Substitutions in a nanobody designed against ARL3

The starting design is a 124-residue nanobody (VHH) that lays its long third binding loop, CDR3, along a strand of its target, ADP ribosylation factor like GTPase 3 (ARL3). All structures and outcomes here are computed rather than measured, and real binding may differ.

Target sequence: MLLKRFGRIYVIDSADRKRFEETGQELAELLDEEKLSGVPVLIFANKQDLLTAAPASEIAEGLNLHTIRDRMWQIQSCSALTGEGIQEGMNWVCKSVNSKKK

Starting design: QLQLVESGGGLVQAGGSLRLSCTASGRINAMGWFRQGPGKEREFVASIHWDLGLKYYADSVKGRFTISRDNAKNTLYLQMNSLKSEDTAVYYCAKAKYEGVRFGPPDDDGMAVWGKGTRVTVSS

Co-folded model of the target and the binder:
């Protein structure tokens, strides 16, 4: 499994460039599920503490996220090791859920 | 310290056009325009991701406003056409707090750096 999933939150390895296209295909299949239609999605581009980590824009292109226009999404640079970026992603997820006025 | 300086505001008649500029003193990537009208809360207008060219607009301005960039000048633009009196506001340029790419409106509390704003007044 190239992509770890926690509900609408997905985590990827930012340093594993050769797997980006395969990971993007896996994500596209998961997002094609009927229950997830239109649901906002957060992707954590993890391991940004590594010098070899790709920037989030390169990962977005490698995963073909720029073609996803039927829902809100965010790819967030982060490091589980340092904690950097985690709160920003979580804040966005919380806000995107609440924006539906539930 | 990143600084954002807006310019281009002024008085314009309804139906007219105006172009706002925002010059950044350092690296920018996820940028947006916000506005605050008299007696109103600040609201999102438009955003752009610099590298991907991915743009997002508030419904109230779609088709009338265009966000763009000039890499050489490190400058963000907002072209405002077919202006209406309800577009009267102080317009702010802002840089996102997050490191990443978003397709969707940013929150104003998701912004790390704000410009001072430039005033746009649309007369009837």
């Amino acid at each position: 499994m190239l992509l770890k999933r926690f509900g609408r939150i997905y985590v990827i390895d930012s340093a594993d460039r050769k797997r980006f296209e395969e990971t993007g295909q896996e994500l596209a299949e998961l997002l094609d599920e009927e229950k997830l239609s239109g649901v906002p999605v957060l992707i954590f581009a993890n391991k940004q503490d590594l010098l070899t980590a790709a920037p989030a824009s390169e990962i977005a292109e490698g995963l073909n996220l720029h073609t996803i226009r039927d829902r809100m999404w965010q790819i967030q640079s982060c490091s589980a090791l340092t904690g950097e970026g985690i709160q920003e992603g979580m804040n966005w997820v919380c806000k995107s859920v609440n924006s539906k006025k539930k | 310290q990143l600084q954002l300086v807006e310019s281009g505001g002024g008085l314009v008649q309804a139906g007219g056009s105006l172009r706002l500029s925002c010059t950044a003193s350092g690296r920018i990537n996820a940028m947006g325009w916000f506005r605050q009208g008299p007696g109103k809360e600040r609201e999102f207008v438009a955003s752009i991701h610099w590298d991907l060219g991915l743009k997002y607009y508030a419904d109230s301005v779609k088709g009338r406003f265009t966000i763009s960039r000039d890499n050489a000048k490190n400058t963000l633009y907002l072209q405002m056409n077919s202006l209406k009196s309800e577009d009267t506001a102080v317009y702010y340029c802002a840089k996102a707090k997050y490191e990443g790419v978003r397709f969707g409106p940013p929150d104003d509390d998701g912004m790390a750096v704000w410009g001072k704003g430039t005033r746009v007044t649309v007369s009837s």

Numbering runs sequentially along each chain, without an antibody scheme. The binder's Glu99, Val101 and Phe103 form backbone hydrogen bonds with the target's Ser77, Ile75 and Trp73, respectively. Binder Arg102 hydrogen-bonds to target Gln74 and lies against target Trp92. Around this stretch, the binder's Leu52, Leu54 and Pro105 rest on the target's Glu61, Trp73 and Met72, in that order, and binder Asp109 forms a salt bridge with target Lys95. Each variant is built on and compared with the working design, meaning the best so far.

Y98R is flagged as probably looser in predicted binding than the starting design, which stays in place. Binder Tyr98 only grazes the target's Gln74 and Gln76, and with a flexible, charged arginine there the complex cannot be modelled with confidence. Such light contacts do not explain the loss.

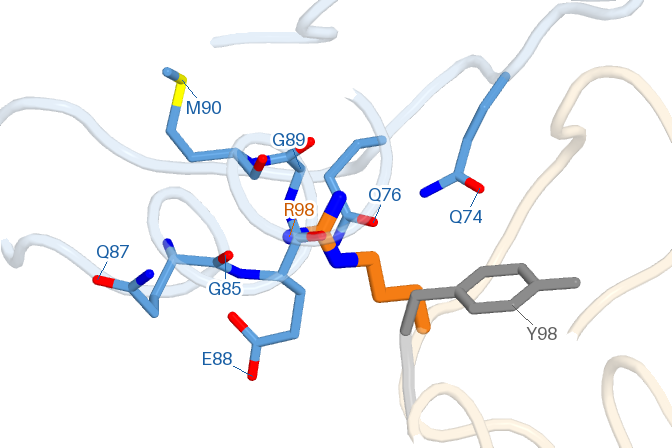
Y98R laid onto the earlier design's pose, with the old side chain gray, the new one orange and target residues, including Gln74 and Gln76, blue. Dashes in these pictures mark polar contacts in a single prediction; the description keeps to bonds found in a majority of the models.

The F103Y variant looks like a better binder in the prediction and becomes the working design. Like the phenylalanine, Tyr103 lies against the target's Arg69 and Trp73 and pairs with the Trp73 backbone, while binder Leu52 gains contact with target Ser57. The added hydroxyl may suit the polar surroundings of Arg69, though no new hydrogen bond appears.

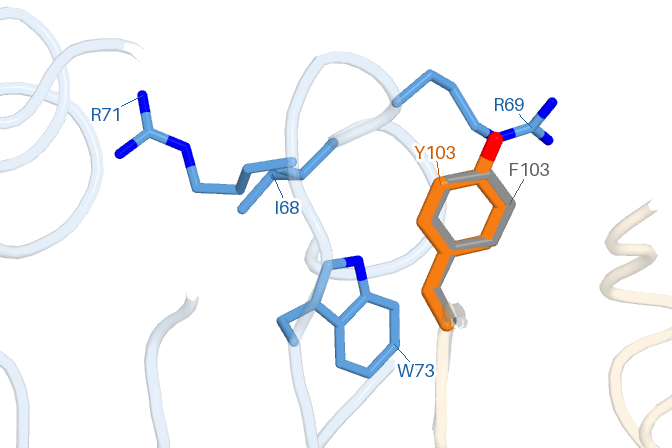
F103Y with target residues Ile68, Arg69, Arg71 and Trp73.

For R102Y, the predicted change in binding is a large decrease, so arginine stays. Binder Arg102 hydrogen-bonds to target Gln74 and leans on both it and Trp92, whereas the tyrosine variant has no reliable placement. A rigid ring may be unable to follow the path of the flexible arginine.

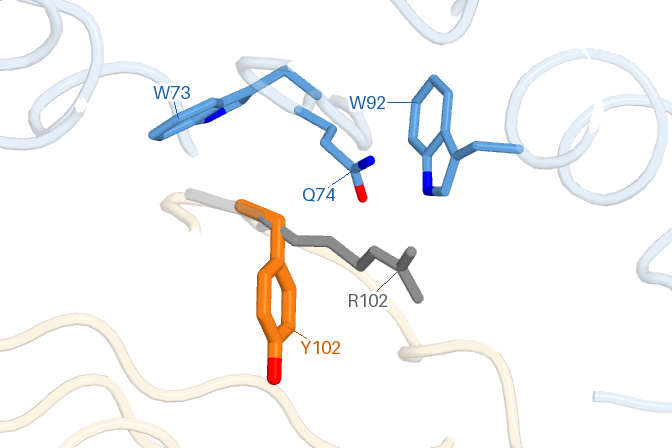
R102Y with target residues Trp73, Gln74 and Trp92.

V101W is expected to bind far more loosely than the working design and is set aside. Binder Val101 nestles among the target's Ser57, Trp73 and Ile75 while pairing with the Ile75 backbone. Tryptophan leaves the binding mode uncertain, plausibly because its bulk cannot fit while the backbones stay paired.

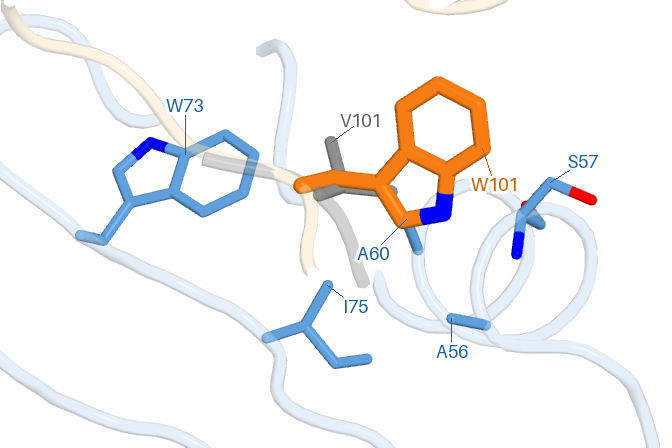
V101W among target residues Ser57, Ala60, Trp73 and Ile75.

The Y56H variant is modelled as a much worse binder and is not kept. Binder Tyr56, outside CDR3, just brushes the target's Met72 and C-terminal Lys102, yet the smaller, more polar histidine yields no dependable complex. The contacts do not account for so large an effect.

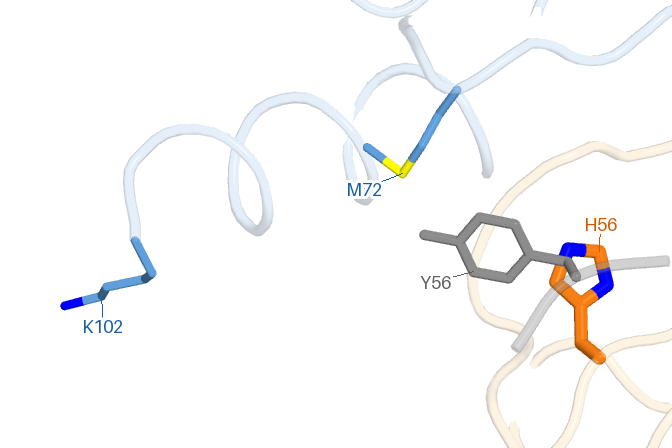
Y56H with target residues Met72 and Lys102.

With Y56E, computed binding falls sharply, and the tyrosine remains. Glutamate might in principle pair with target Lys102, which the ring only skims along with Met72, but no trustworthy pose emerges. Since histidine also fares badly, binder Tyr56 may be supporting the nanobody's own structure.

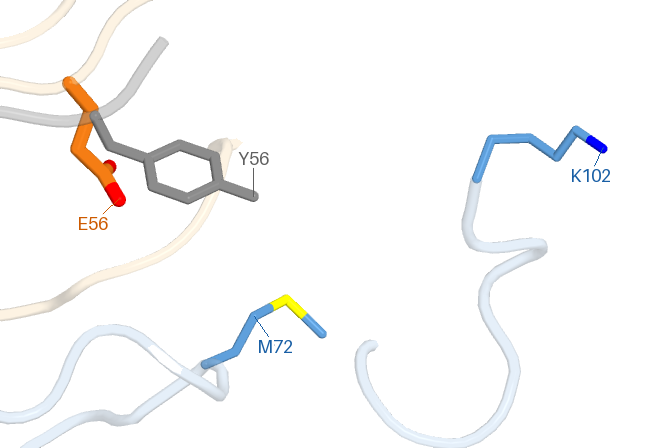
Y56E with target residues Met72 and Lys102.

Y103D is flagged as probably far looser in predicted binding and is dropped. Binder Tyr103 spreads its ring against the target's Arg69 and Trp73 and bonds to the Trp73 backbone; the aspartate variant cannot be placed reliably. A short carboxylate presumably offers too little surface, even with a positive residue nearby.

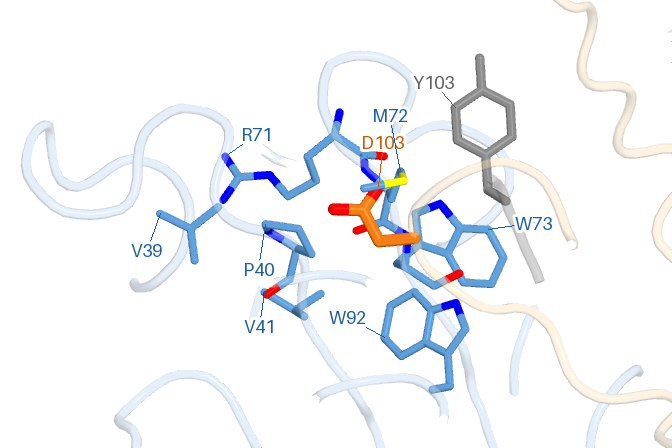
Y103D laid onto the earlier design's pose, with target residues including Arg71, Met72, Trp73 and Trp92.

The P106Y variant looks like a better binder as modelled and is carried forward. Neither proline nor tyrosine at this CDR3 position holds a steady contact with the target. Elsewhere, binder Tyr98 settles against target Gln74 and hydrogen-bonds to the target's Ile75 backbone, and binder Val101 reaches target Ala60, while binder Glu99 loses backbone hydrogen bonds to target Gln76 and Ser77. The benefit seems indirect, perhaps because replacing a constrained proline lets the loop reseat.

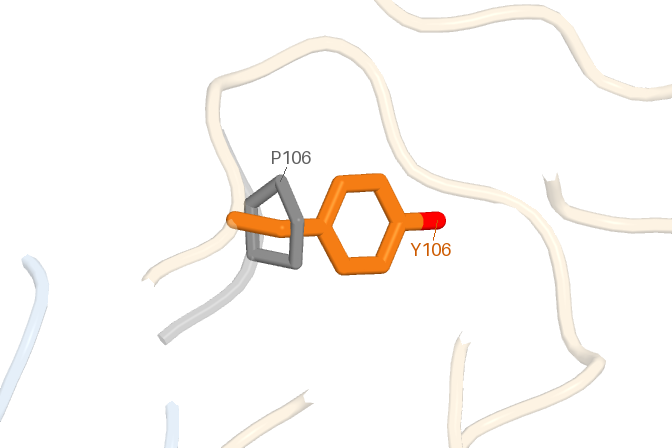
P106Y, with no target residue close enough to be drawn.

For G104S, the expected change in binding is a steep decrease, so glycine is retained. Binder Gly104 makes only glancing contact with target Met72, and serine leaves the pose unresolved. The loop may need a backbone shape, or a close approach, that only glycine readily allows.

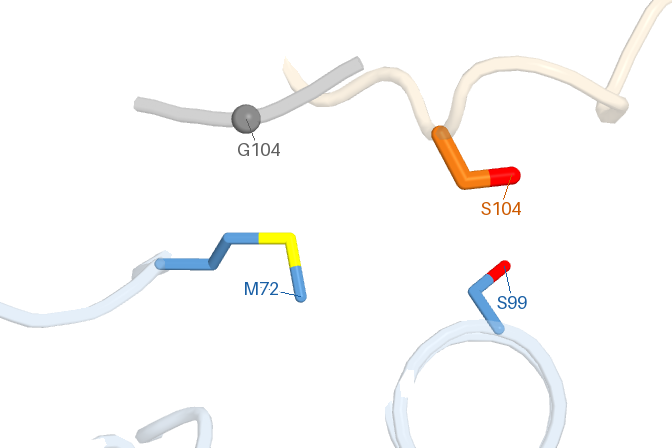
G104S laid onto the earlier design's pose, with target residues Met72 and Ser99.

G104D is predicted to be much looser than the working design and is discarded. It puts a charged side chain where the binder's glycine grazes target Met72, and again no convincing complex forms. Because neutral serine also does poorly, the likelier cause is the loss of glycine itself.

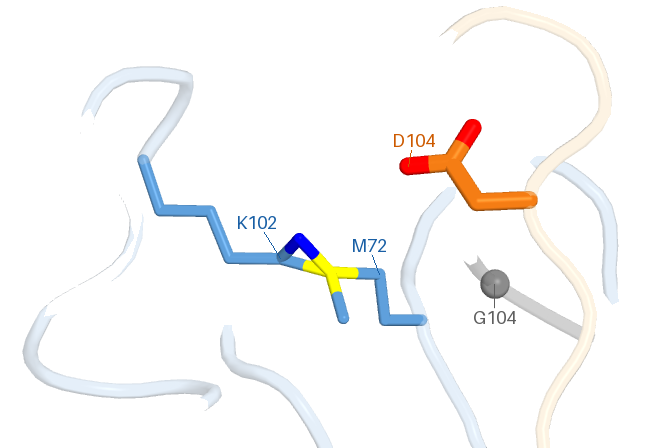
G104D with target residues Met72 and Lys102.

The R102S variant looks like a worse binder in the prediction and is not adopted. Serine keeps the contact and hydrogen bond with target Gln74 but falls short of target Trp92. Binder Tyr98 also loses its hold on the target's Gln74 and Ile75. The surviving hydrogen bond may explain why serine costs less than tyrosine does here.

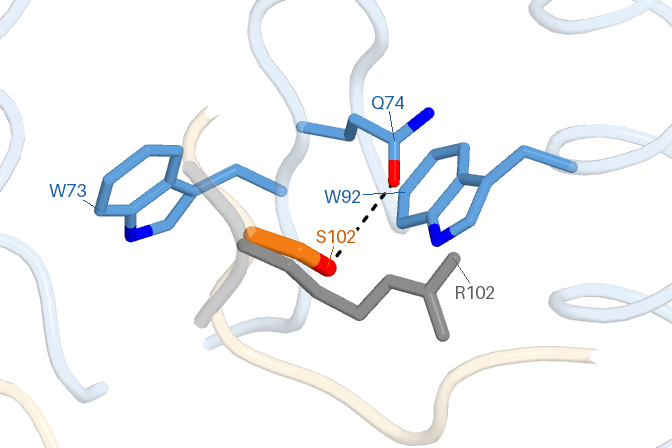
R102S with target residues Trp73, Gln74 and Trp92.

R102E brings a large decrease in computed binding, leaving the working design unchanged. The nanobody takes a different pose, in which its Glu102 forms a salt bridge with target Arg8 in place of arginine's contacts with target Gln74 and Trp92. A new ion pair evidently need not compensate for giving up the original arrangement.

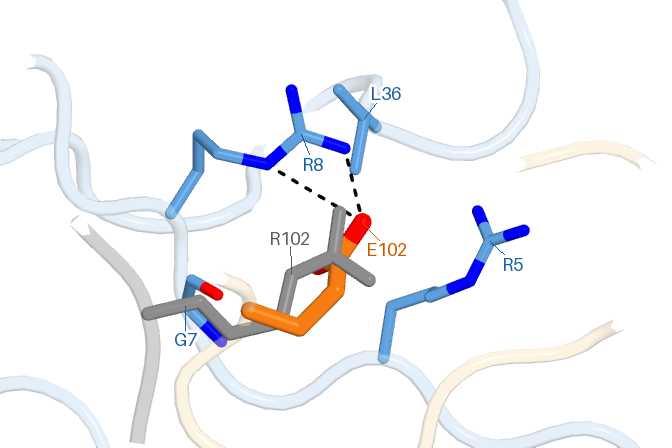
R102E with the old binder laid onto the new pose, beside target residues Arg5, Gly7, Arg8 and Leu36.

G110D is flagged as probably tighter in predicted binding and joins the working design. Binder Gly110, late in CDR3, has no lasting target contact, whereas Asp110 forms a salt bridge with Lys95 on a target helix. Extra negative charge beside binder Asp109 likely complements that lysine.

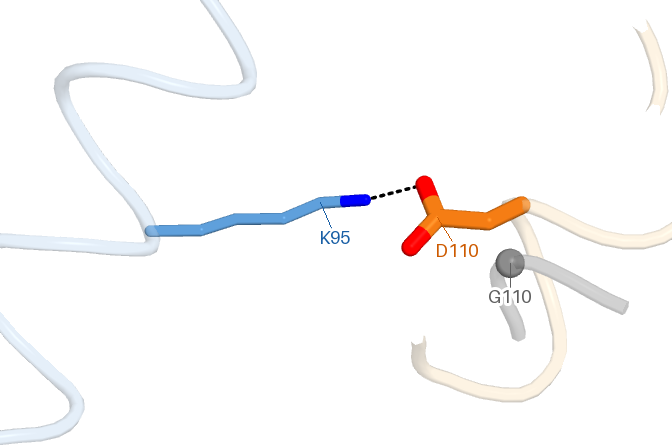
G110D with target residue Lys95.

The R102M variant is modelled as a far worse binder and is set aside. Methionine touches target Gln74 but loses arginine's hydrogen bond to it and the contact with target Trp92, although binder Leu54 picks up target His66. A long, flexible chain without a polar tip appears insufficient.

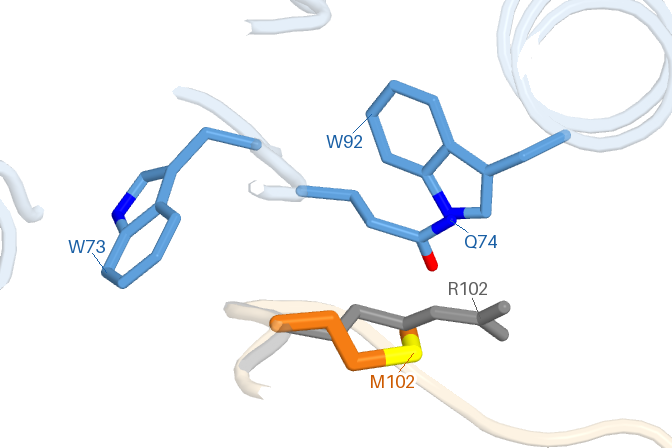
R102M with target residues Trp73, Gln74 and Trp92.

For R102L, predicted binding drops steeply, and arginine stays. Leucine rests against the target's Gln74 and Trp92 without the hydrogen bond, and binder Leu52 loses target Ser57. Set beside the milder loss with serine, this suggests that bonding to Gln74 matters more than covering Trp92.

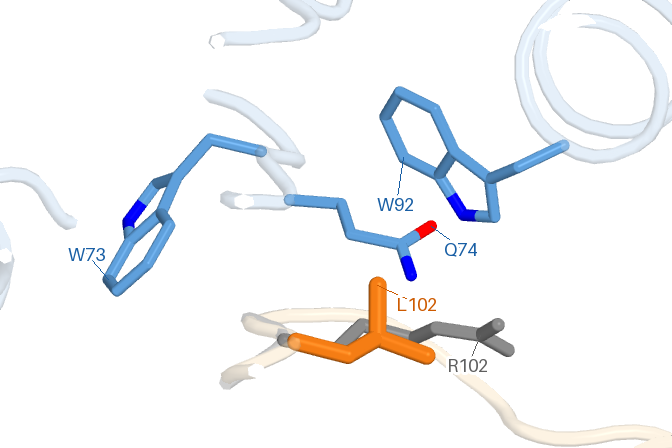
R102L with target residues Trp73, Gln74 and Trp92.

Y103E is expected to be far looser than the working design and is not kept. The binder's ring against target Arg69 and Trp73 gives way to a carboxylate, and the complex has no reliable arrangement. Glutamate reaches farther than aspartate yet also fares badly, which points to the missing ring or the added charge more than to length.

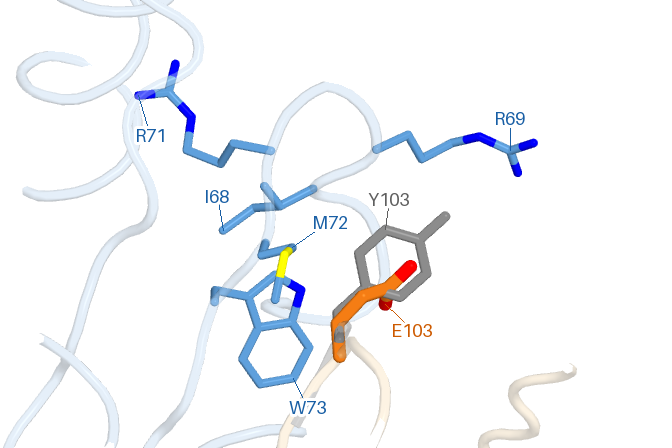
Y103E with target residues Arg69, Arg71, Met72 and Trp73.

The Y103V variant looks like a much worse binder as computed, so tyrosine remains. Valine keeps the backbone bond and side-chain contact with target Trp73 but no longer reaches target Arg69. New contacts from the binder's Leu54, Tyr56 and Val101 to the target's His66, Met72 and Ala56, respectively, do not offset this. The site seems to need an aromatic ring broad enough to span Arg69 and Trp73.

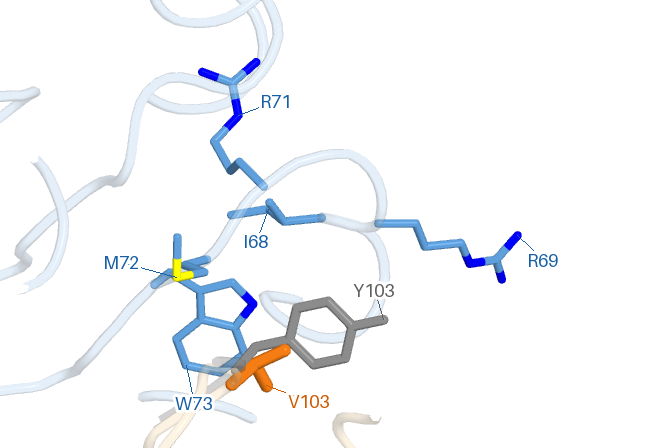
Y103V with target residues Arg69, Arg71, Met72 and Trp73.

The best design overall carries F103Y+P106Y+G110D. It is predicted to bind far better than the starting design, with moderate confidence in the modelled interface.

Final design: QLQLVESGGGLVQAGGSLRLSCTASGRINAMGWFRQGPGKEREFVASIHWDLGLKYYADSVKGRFTISRDNAKNTLYLQMNSLKSEDTAVYYCAKAKYEGVRYGPYDDDDMAVWGKGTRVTVSS

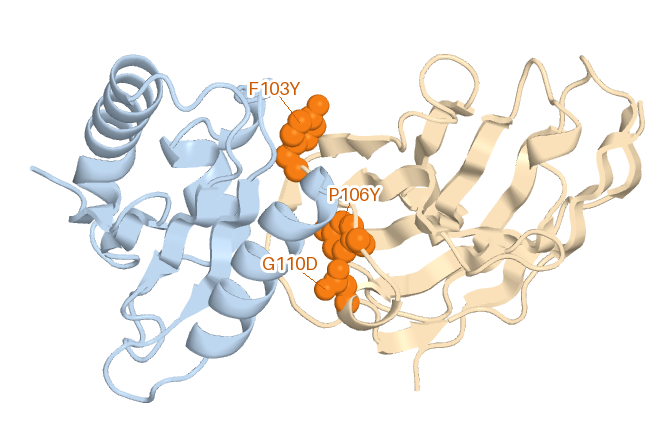
The whole final complex, with the target pale blue, the binder pale orange and the side chains of F103Y+P106Y+G110D as orange spheres.

The predictions favor a binder whose positions 101 and 103 pair backbone to backbone with the target strand at Ile75 and Trp73. Position 101 suits a compact hydrophobic residue such as valine. Position 102 does best with arginine, which both hydrogen-bonds to target Gln74 and covers target Trp92, and position 103 with an aromatic ring, preferably tyrosine, against target Arg69 and Trp73. Around this core, the favored design sets its Leu52, Leu54, Tyr98 and Pro105 against the target, carries tyrosine at 106, and meets target Lys95 with the acidic side chains of its Asp107, Asp109 and Asp110.

The predictions disfavor tryptophan's bulk at binder position 101, a short, nonpolar, aromatic or acidic replacement at 102, and an acidic or small side chain at 103. They also favor keeping the binder's Tyr56, Tyr98 and Gly104, where even a light touch on the target does not make a position free to change.